Target, a DJ-1/PfpI domain-containing protein from Clostridium: MKTKGNLLGAICAGPRFLAKAGVLNDVKYTTSIINWTETHVQNFKEEDPFPRQNFIVDRVVRDKNVITAQGYAFIDFAVEILDYFDGFEDEEDKNNFIKITKGI

Starting binder, a 119-residue nanobody: QVQLQESGGGLVQAGGSLRLSCAASGTISSFIFDGWYRQAPGKQREWVAGIISIGFTIYADFVKGRFTISRDNAKNTVFLQMNSLKPEDTAVYYCNRIERGKGLRAAPWGKGTQVTVSS

Structure prediction before any mutation:
């Protein structure tokens, strides 16, 4: 979990920390922890902390000040964070960054 | 406008290591992203690694595990530690920066630093 200003970002399994803190109760989110398995119960000694009603199947999800992503979508995650901070001058600049980072 | 200067390149044998530096100076607004890019002769410039101001690091698939990007905020300097170098890593390496509202256009591309990896 990473923060700057009031941004909260988590990727892959990291959204679990946001779930435990109650952050995901009020926002849409995604995570690589698609299901809470018996292995998770044994490893973490808890039932599913994720508010599954807010779970979205997507590469990256931004809702309010919260950005979450699947582990494989780390470039999409970075792009959303940069966009949150007004990093891009315009849509062409954003698209060029996406192209160069994804190799397309 | 910010100015970026690359250094630390050289000639190394395959399996060797180099540490590149990118020093920033000039008029600087809010730092958001520092990236390393490379360009071999006859090829397009390609992204290598990046670090976001919140500390999140990202790497191109071909370099993950061998290279590490890091930043010294006090010196406004970003580094690329390159280990287990391969001949295909031979290129001119550039750094660039995204600053708030300016995108990749925040700084002009520098001259880069040459990395040559012999077999």
């Amino acid at each position: 979990m990473k923060t700057k200003g009031n941004l909260l970002g988590a990727i892959c399994a990291g959204p679990r920390f946001l779930a435990k803190a109650g952050v995901l109760n009020d926002v849409k989110y995604t995570t690589s922890i698609i299901n809470w398995t018996e292995t998770h119960v044994q490893n973490f000694k808890e039932e599913d902390p994720f508010p599954r009603q807010n779970f979205i199947v997507d590469r990256v999800v931004r809702d309010k000040n919260v950005i979450t992503a699947q582990g494989y979508a780390f470039i999409d995650f970075a792009v959303e964070i940069l966009d949150y901070f007004d990093g891009f001058e315009d849509e062409e600049d954003k698209n060029n960054f996406i192209k160069i980072t994804k190799g397309i | 406008q910010v100015q970026l200067q690359e250094s630390g390149g050289g000639l190394v044998q395959a399996g060797g290591s180099l540490r590149l530096s990118c020093a920033a100076s000039g008029t600087i607004s809010s730092f958001i992203f520092d990236g390393w890019y490379r360009q071999a002769p006859g090829k397009q410039r390609e992204w290598v690694a990046g670090i976001i101001s919140i500390g999140f690091t990202i790497y191109a698939d071909f370099v993950k595990g061998r290279f590490t990007i890091s930043r010294d905020n006090a010196k406004n300097t970003v580094f690329l530690q390159m280990n287990s170098l391969k001949p295909e890593d031979t290129a001119v390496y550039y750094c660039n920066r995204i600053e708030r509202g300016k995108g990749l256009r925040a700084a002009p591309w520098g001259k880069g630093t040459q990395v040559t990896v012999s077999s």

The site is a mostly helical hydrophobic surface that includes target F74, F77, A78, I81, L82, F85, F97 and I100, beside an acidic loop from D86 to D90. The nanobody's CDR1, CDR2 and framework cover the helices, while CDR3 runs along the loop.

All structures and outcomes here come from computation, and none has been measured. Numbering is sequential along each chain and follows no antibody scheme. Substitutions are always in the binder, and the parent is the best design so far.

## Variant 1

I32→L in CDR1 and I52→L in CDR2 are predicted to be advantageous, and both are carried forward. L52 keeps the isoleucine's contacts with target A78 and I81 and adds L82, while L32 leaves target L82 and stays against F85. Leucine branches farther from the backbone and may fit this helix better, though neither substitution is tested alone. Elsewhere, binder F56 gains target F74, binder R105 gains a backbone hydrogen bond to target D93, and binder I54 loses target F85.

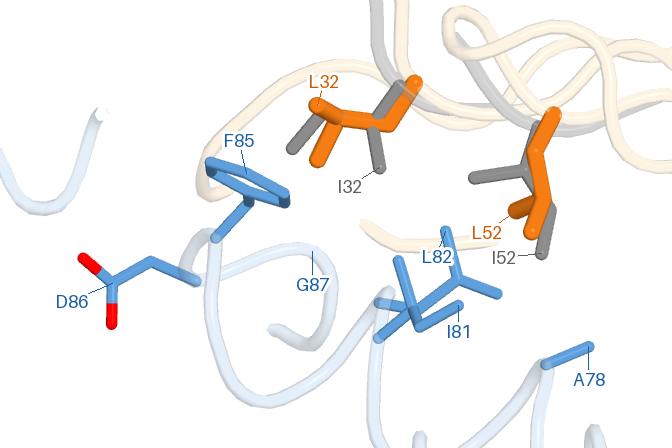
I32→L and I52→L near target A78, I81, L82 and F85, with old side chains gray, new ones orange and target residues blue. These views use one predicted model apiece and draw its polar contacts as dashes; the text follows the consensus of the predictions, so the two can differ.

## Variant 2

With F33→N and L52→R, predicted binding is much weaker. In the parent, F33 lies against target L82 and F97, and binder L52 against target A78, I81 and L82. The variant cannot be placed reliably, so its contacts are unknown, but an amide and a charge are probably costly to bury among these nonpolar residues.

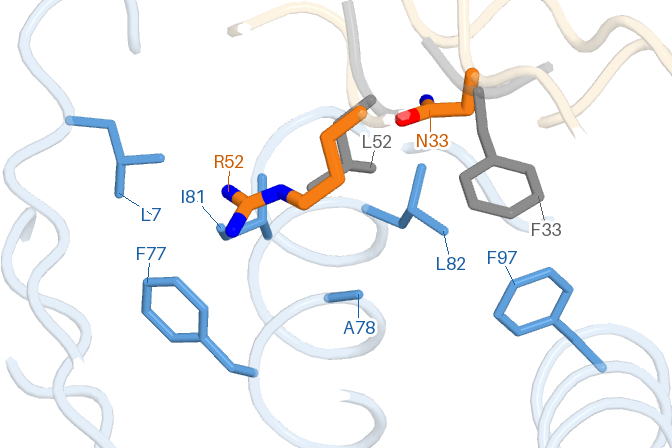
F33→N and L52→R overlaid on the parent's pose, near target A78, I81, L82 and F97.

## Variant 3

G103→T and R105→Y, both in CDR3, give much lower predicted affinity. The parent's G103 forms a backbone hydrogen bond with target G87, and its R105 forms salt bridges with target E89, D90 and E92. The variant sits differently, with T103 making no lasting contact and Y105 only grazing target I100. Tyrosine cannot replace the positive charge, and threonine may distort the loop.

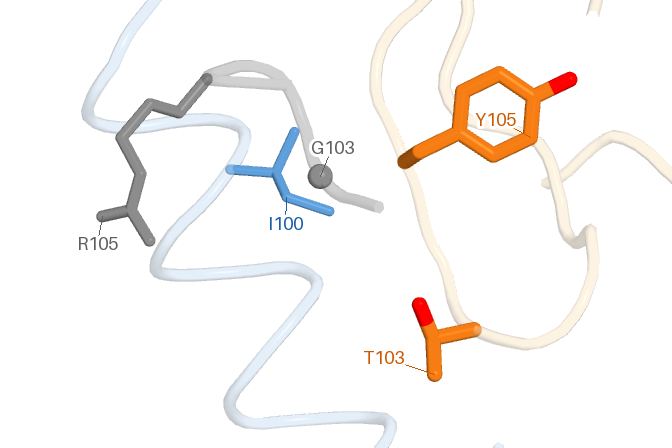
G103→T and R105→Y near target I100, with the parent superimposed on the variant.

## Variant 4

L52→I and R100→L are predicted to be damaging. Restoring isoleucine at 52 gives up target L82, and binder F56 loses target F74, reversing gains seen in variant 1. Binder position 100 brushes target F85 and D86 with either side chain. The contacts point toward position 52, although removing a positive charge near the acidic loop may also matter.

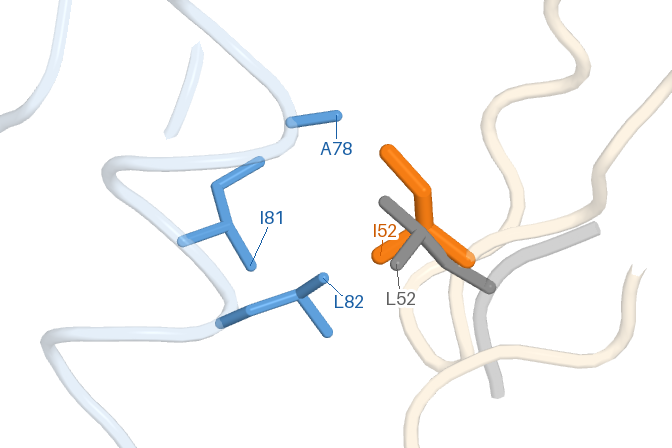
L52→I beside target A78, I81 and L82.

## Variant 5

G101→K with G103→D makes predicted binding far weaker. The parent's glycines pair backbone to backbone with target D86 and G87, and both lose that pairing as the binder takes another pose. K101 now forms salt bridges with target E89 and D90, while D103 has no stable partner. The new charge pairs apparently do not make up for the original arrangement.

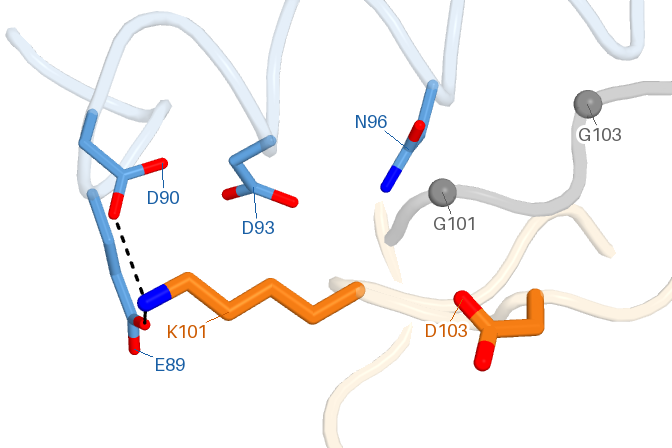
G101→K and G103→D near target E89, D90, D93 and N96, with the parent superimposed.

## Variant 6

Predicted affinity is much lower with G101→A and G103→D. The backbone bonds to target D86 and G87 again give way to a different pose, where A101 lightly meets target N96 and I100 and binder D103 holds nothing steadily. Aspartate may be repelled by the acidic loop, or either position may need glycine's flexibility.

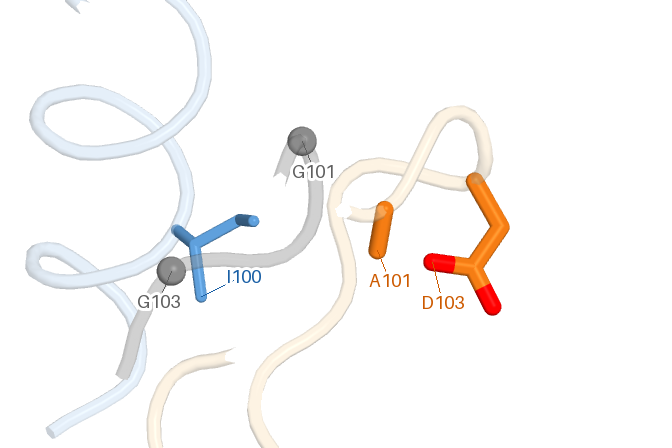
G101→A and G103→D near target I100, with the parent superimposed.

## Variant 7

R100→H and G101→T are predicted to be severely damaging. The binder shifts, and H100 trades arginine's faint contact with target F85 and D86 for contact with E89 and a hydrogen bond to D93. Binder T101 loses the backbone bond to target D86, and CDR1 loses contacts with target L82 and F85. A β-branched residue may be unable to adopt the glycine's conformation.

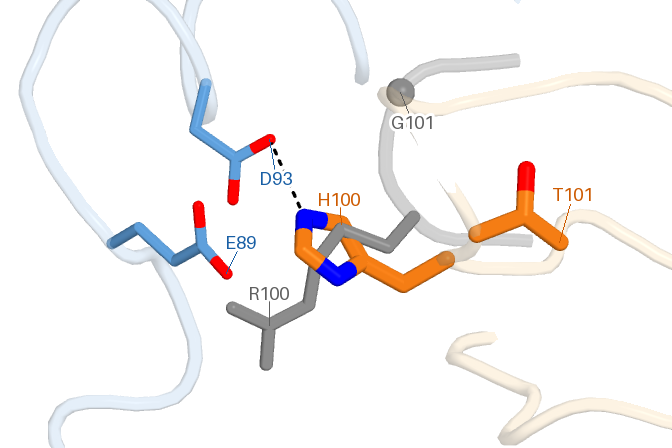
R100→H and G101→T near target E89 and D93, with the parent superimposed.

## Variant 8

For F33→L with R105→E, predicted binding is far weaker. In a changed pose, L33 keeps target F97 but exchanges L82 for F74. Binder E105 loses the salt bridges to target E89, D90 and E92 and just reaches I100. Reversing a charge that faces an acidic cluster is a plausible cause, with the lost aromatic ring possibly adding to it.

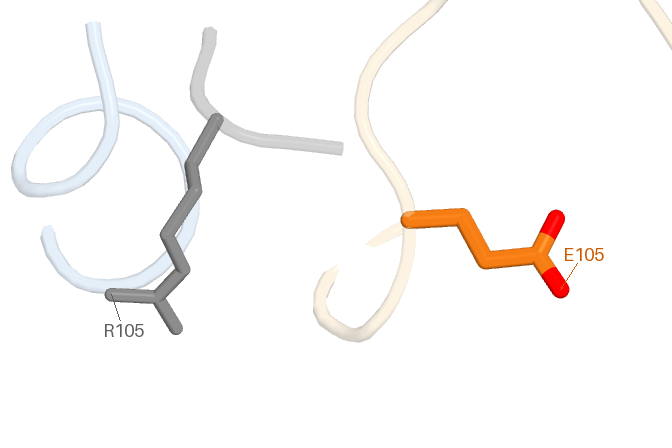
R105→E with the parent superimposed and no target residue drawn.

## Variant 9

F56→N and E99→D lower predicted affinity sharply. The parent's F56 rests among target I11, F74 and F77, whereas its E99 only skims target G87. No dependable pose emerges for the variant. Putting a small polar group in an aromatic patch seems the likelier problem, but the two effects cannot be separated.

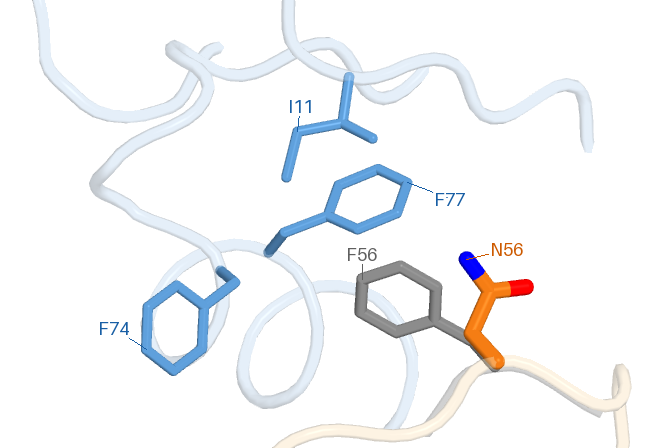
F56→N overlaid on the parent's pose, near target I11, F74 and F77.

## Variant 10

Together, I58→V and R100→Y are predicted to be strongly damaging. The shorter V58 keeps target F74 but no longer reaches A78. Y100 lies more fully against target F85 and D86 than arginine does, yet binder F56 loses target F74 and binder R105 loses its backbone bond to target D93. These scattered losses may outweigh the added aromatic contact.

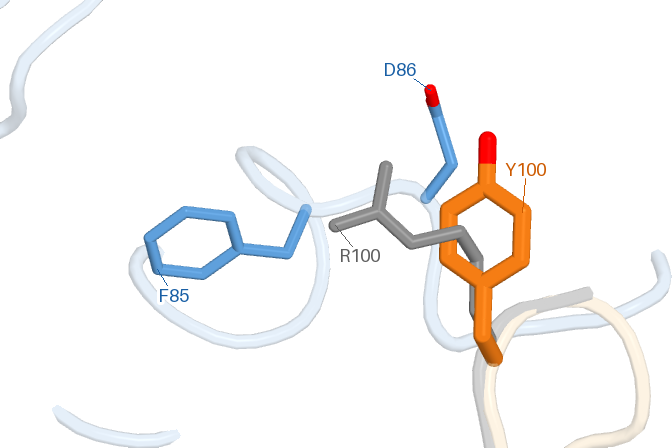
R100→Y beside target F85 and D86.

## Variant 11

With G101→Q and L104→I, predicted affinity is far lower. The pose changes, and Q101 has no persistent contact to replace the backbone bond with target D86. Binder I104 settles against target D93, F97 and I100 but lacks leucine's backbone bond to D93. Extra side-chain contact seems a poor exchange for the bonds that align CDR3.

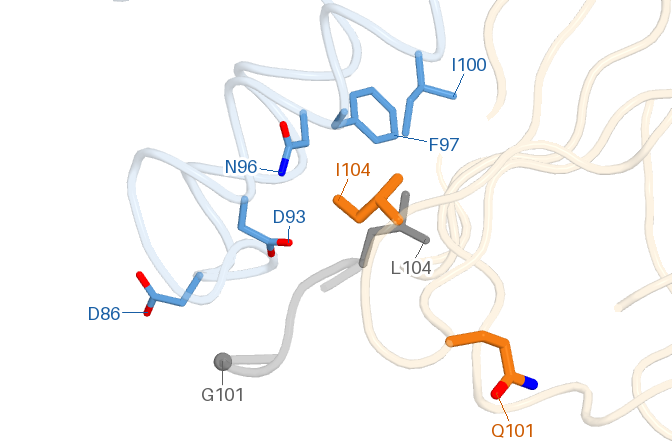
G101→Q and L104→I with target D86, D93, N96, F97 and I100.

## Variant 12

F33→M and K102→H weaken predicted binding. The binder sits differently, with M33 retaining target F97 but losing L82. H102 gives up lysine's light contacts with target G87, E89 and D93. Flexible methionine may fill the space less well than a ring, and histidine offers the acidic loop less positive charge.

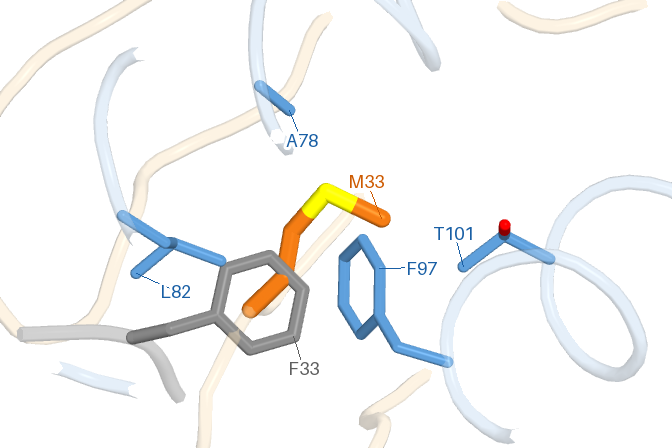
F33→M among target A78, L82, F97 and T101.

## Variant 13

Predicted binding is much weaker with F56→I and R100→I. Where binder F56 spans target I11, F74 and F77, isoleucine reaches only F77. The new isoleucine at binder position 100 meets target M1 instead of brushing F85 and D86. Hydrophobicity alone may be insufficient at 56, where a broad ring covers more of the patch.

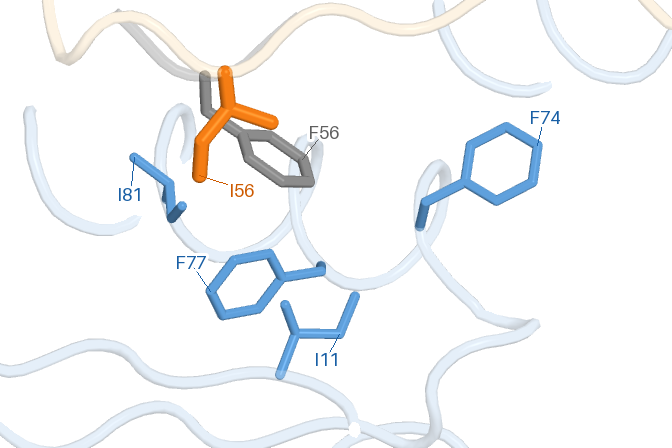
F56→I near target I11, F74, F77 and I81.

## Variant 14

L52→Y and F56→L, both in CDR2, are predicted to be highly damaging. The variant's placement is too uncertain to assign contacts. Judging from the parent, tyrosine may crowd the space against target A78, I81 and L82, while leucine may underfill the patch at target I11, F74 and F77.

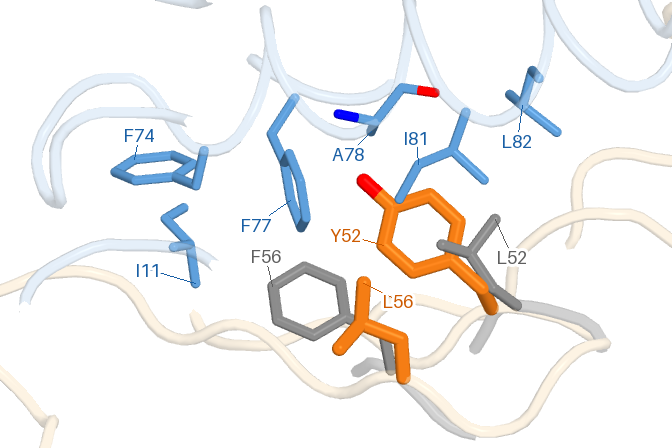
L52→Y and F56→L with target I11, F74, F77, A78, I81 and L82.

## Variant 15

L32→F with I58→T gives far lower predicted affinity. The parent's L32 contacts target F85, and its I58 covers target F74 and A78, but the variant has no trustworthy pose for comparison. Phenylalanine could be too bulky at 32, and threonine brings a hydroxyl to a nonpolar surface.

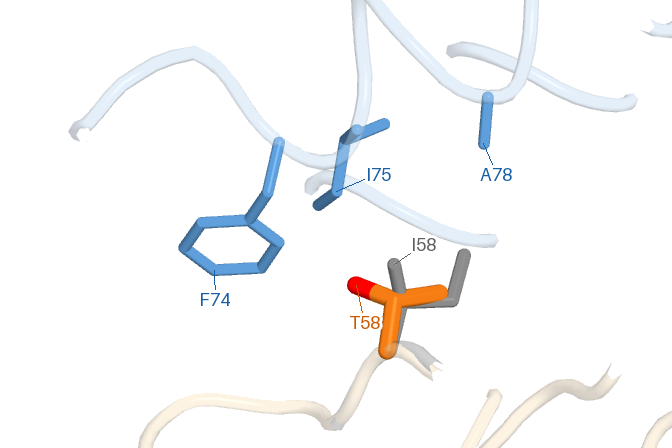
I58→T overlaid on the parent's pose, near target F74, I75 and A78.

## Variant 16

With L104→F and A106→G, predicted binding is stronger, and this variant becomes the parent. F104 keeps the backbone bond to target D93 and adds contact with N96, F97 and I100. G106 grazes target E89, where alanine has no lasting contact, and binder L32 regains target L82. The ring plausibly extends the hydrophobic interface without disturbing CDR3, although glycine's flexibility may share the credit.

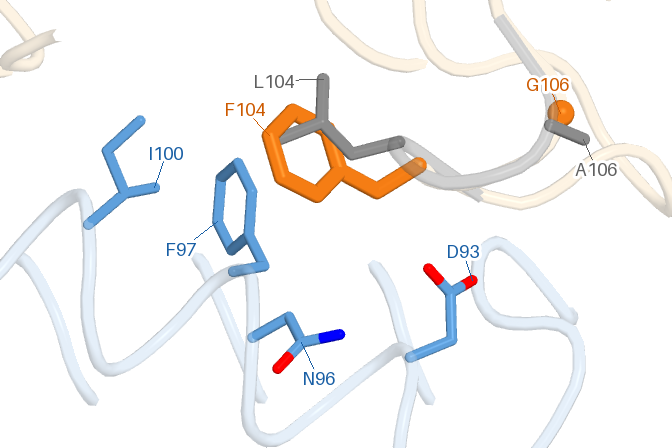
L104→F and A106→G with target D93, N96, F97 and I100.

## Variant 17

F33→R and I54→M are predicted to be very damaging. In the parent, F33 meets target L82 and F97, and binder I54 meets target I81. The variant yields no reliable complex. As in variant 2, a polar group at 33 probably suits these neighbors poorly, while methionine's effect remains unknown.

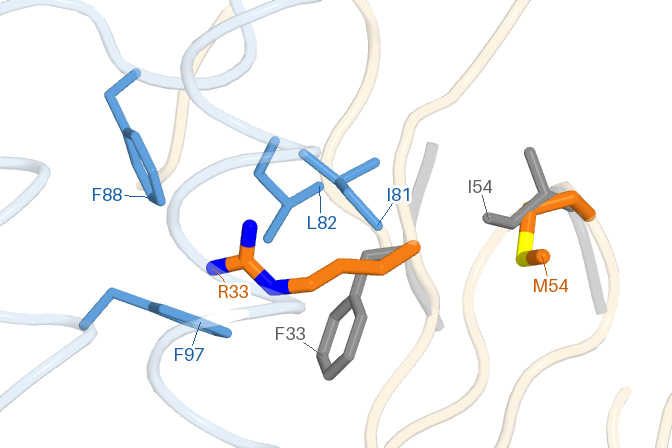
F33→R and I54→M overlaid on the parent's pose, near target I81, L82, F88 and F97.

## Variant 18

L32→Q and F104→N leave predicted affinity much lower. The binder adopts another pose, and Q32 loses leucine's contacts with target L82 and F85. N104 only skims target I100, without the ring's contacts with N96 and F97 or the backbone bond to D93. Amides are likely poor replacements on these largely nonpolar surfaces.

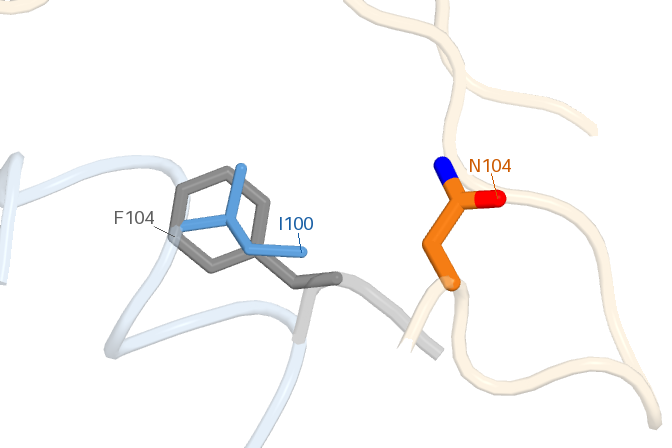
F104→N near target I100, with the parent superimposed.

## Variant 19

With F33→L and K102→V, predicted binding is weaker. L33 still contacts target L82 and F97, and V102 brushes target E89 as lysine does, so their own contacts do not explain the result. Binder G103, however, loses its backbone bond with target G87, perhaps because the adjacent valine alters the loop.

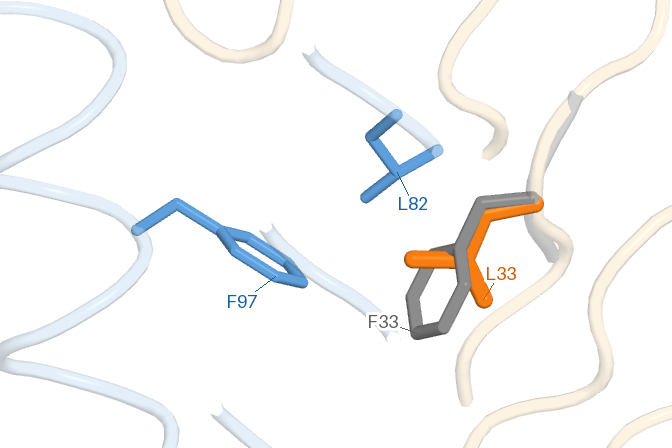
F33→L beside target L82 and F97.

## The final design

The best design overall is variant 16: QVQLQESGGGLVQAGGSLRLSCAASGTISSFLFDGWYRQAPGKQREWVAGILSIGFTIYADFVKGRFTISRDNAKNTVFLQMNSLKPEDTAVYYCNRIERGKGFRGAPWGKGTQVTVSS

It carries I32→L, I52→L, L104→F and A106→G. Its predicted binding is much stronger than that of the starting nanobody, and its interface is modelled with confidence.

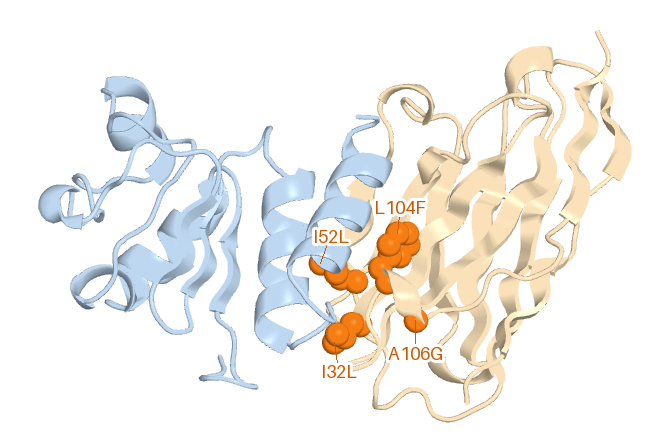
The whole final complex, with the target pale blue, the binder pale orange and side chains that differ from the start as orange spheres.

## What this target wants

The predictions favor well-fitted hydrophobic side chains over the helices. On the binder, that means leucine at 32 and 52 for the target's A78 to F85 stretch, phenylalanine at 33 for target L82 and F97, and isoleucine at 58 for target F74 and A78. Phenylalanine is also favored at 56, facing target I11, F74 and F77, and at 104, facing target N96, F97 and I100. Binder Y37, W47 and I98 add contacts but are never varied.

Along the acidic loop, the predictions favor glycine at binder 101 and 103, bonded through the backbone to target D86 and G87, and arginine at 105 opposite target E89, D90 and E92.

They disfavor polar or charged residues at the hydrophobic positions, smaller replacements for the aromatic rings, side chains at 101 or 103, and loss of the positive charge at 105. Because every variant changes two residues, each single-position preference is an inference.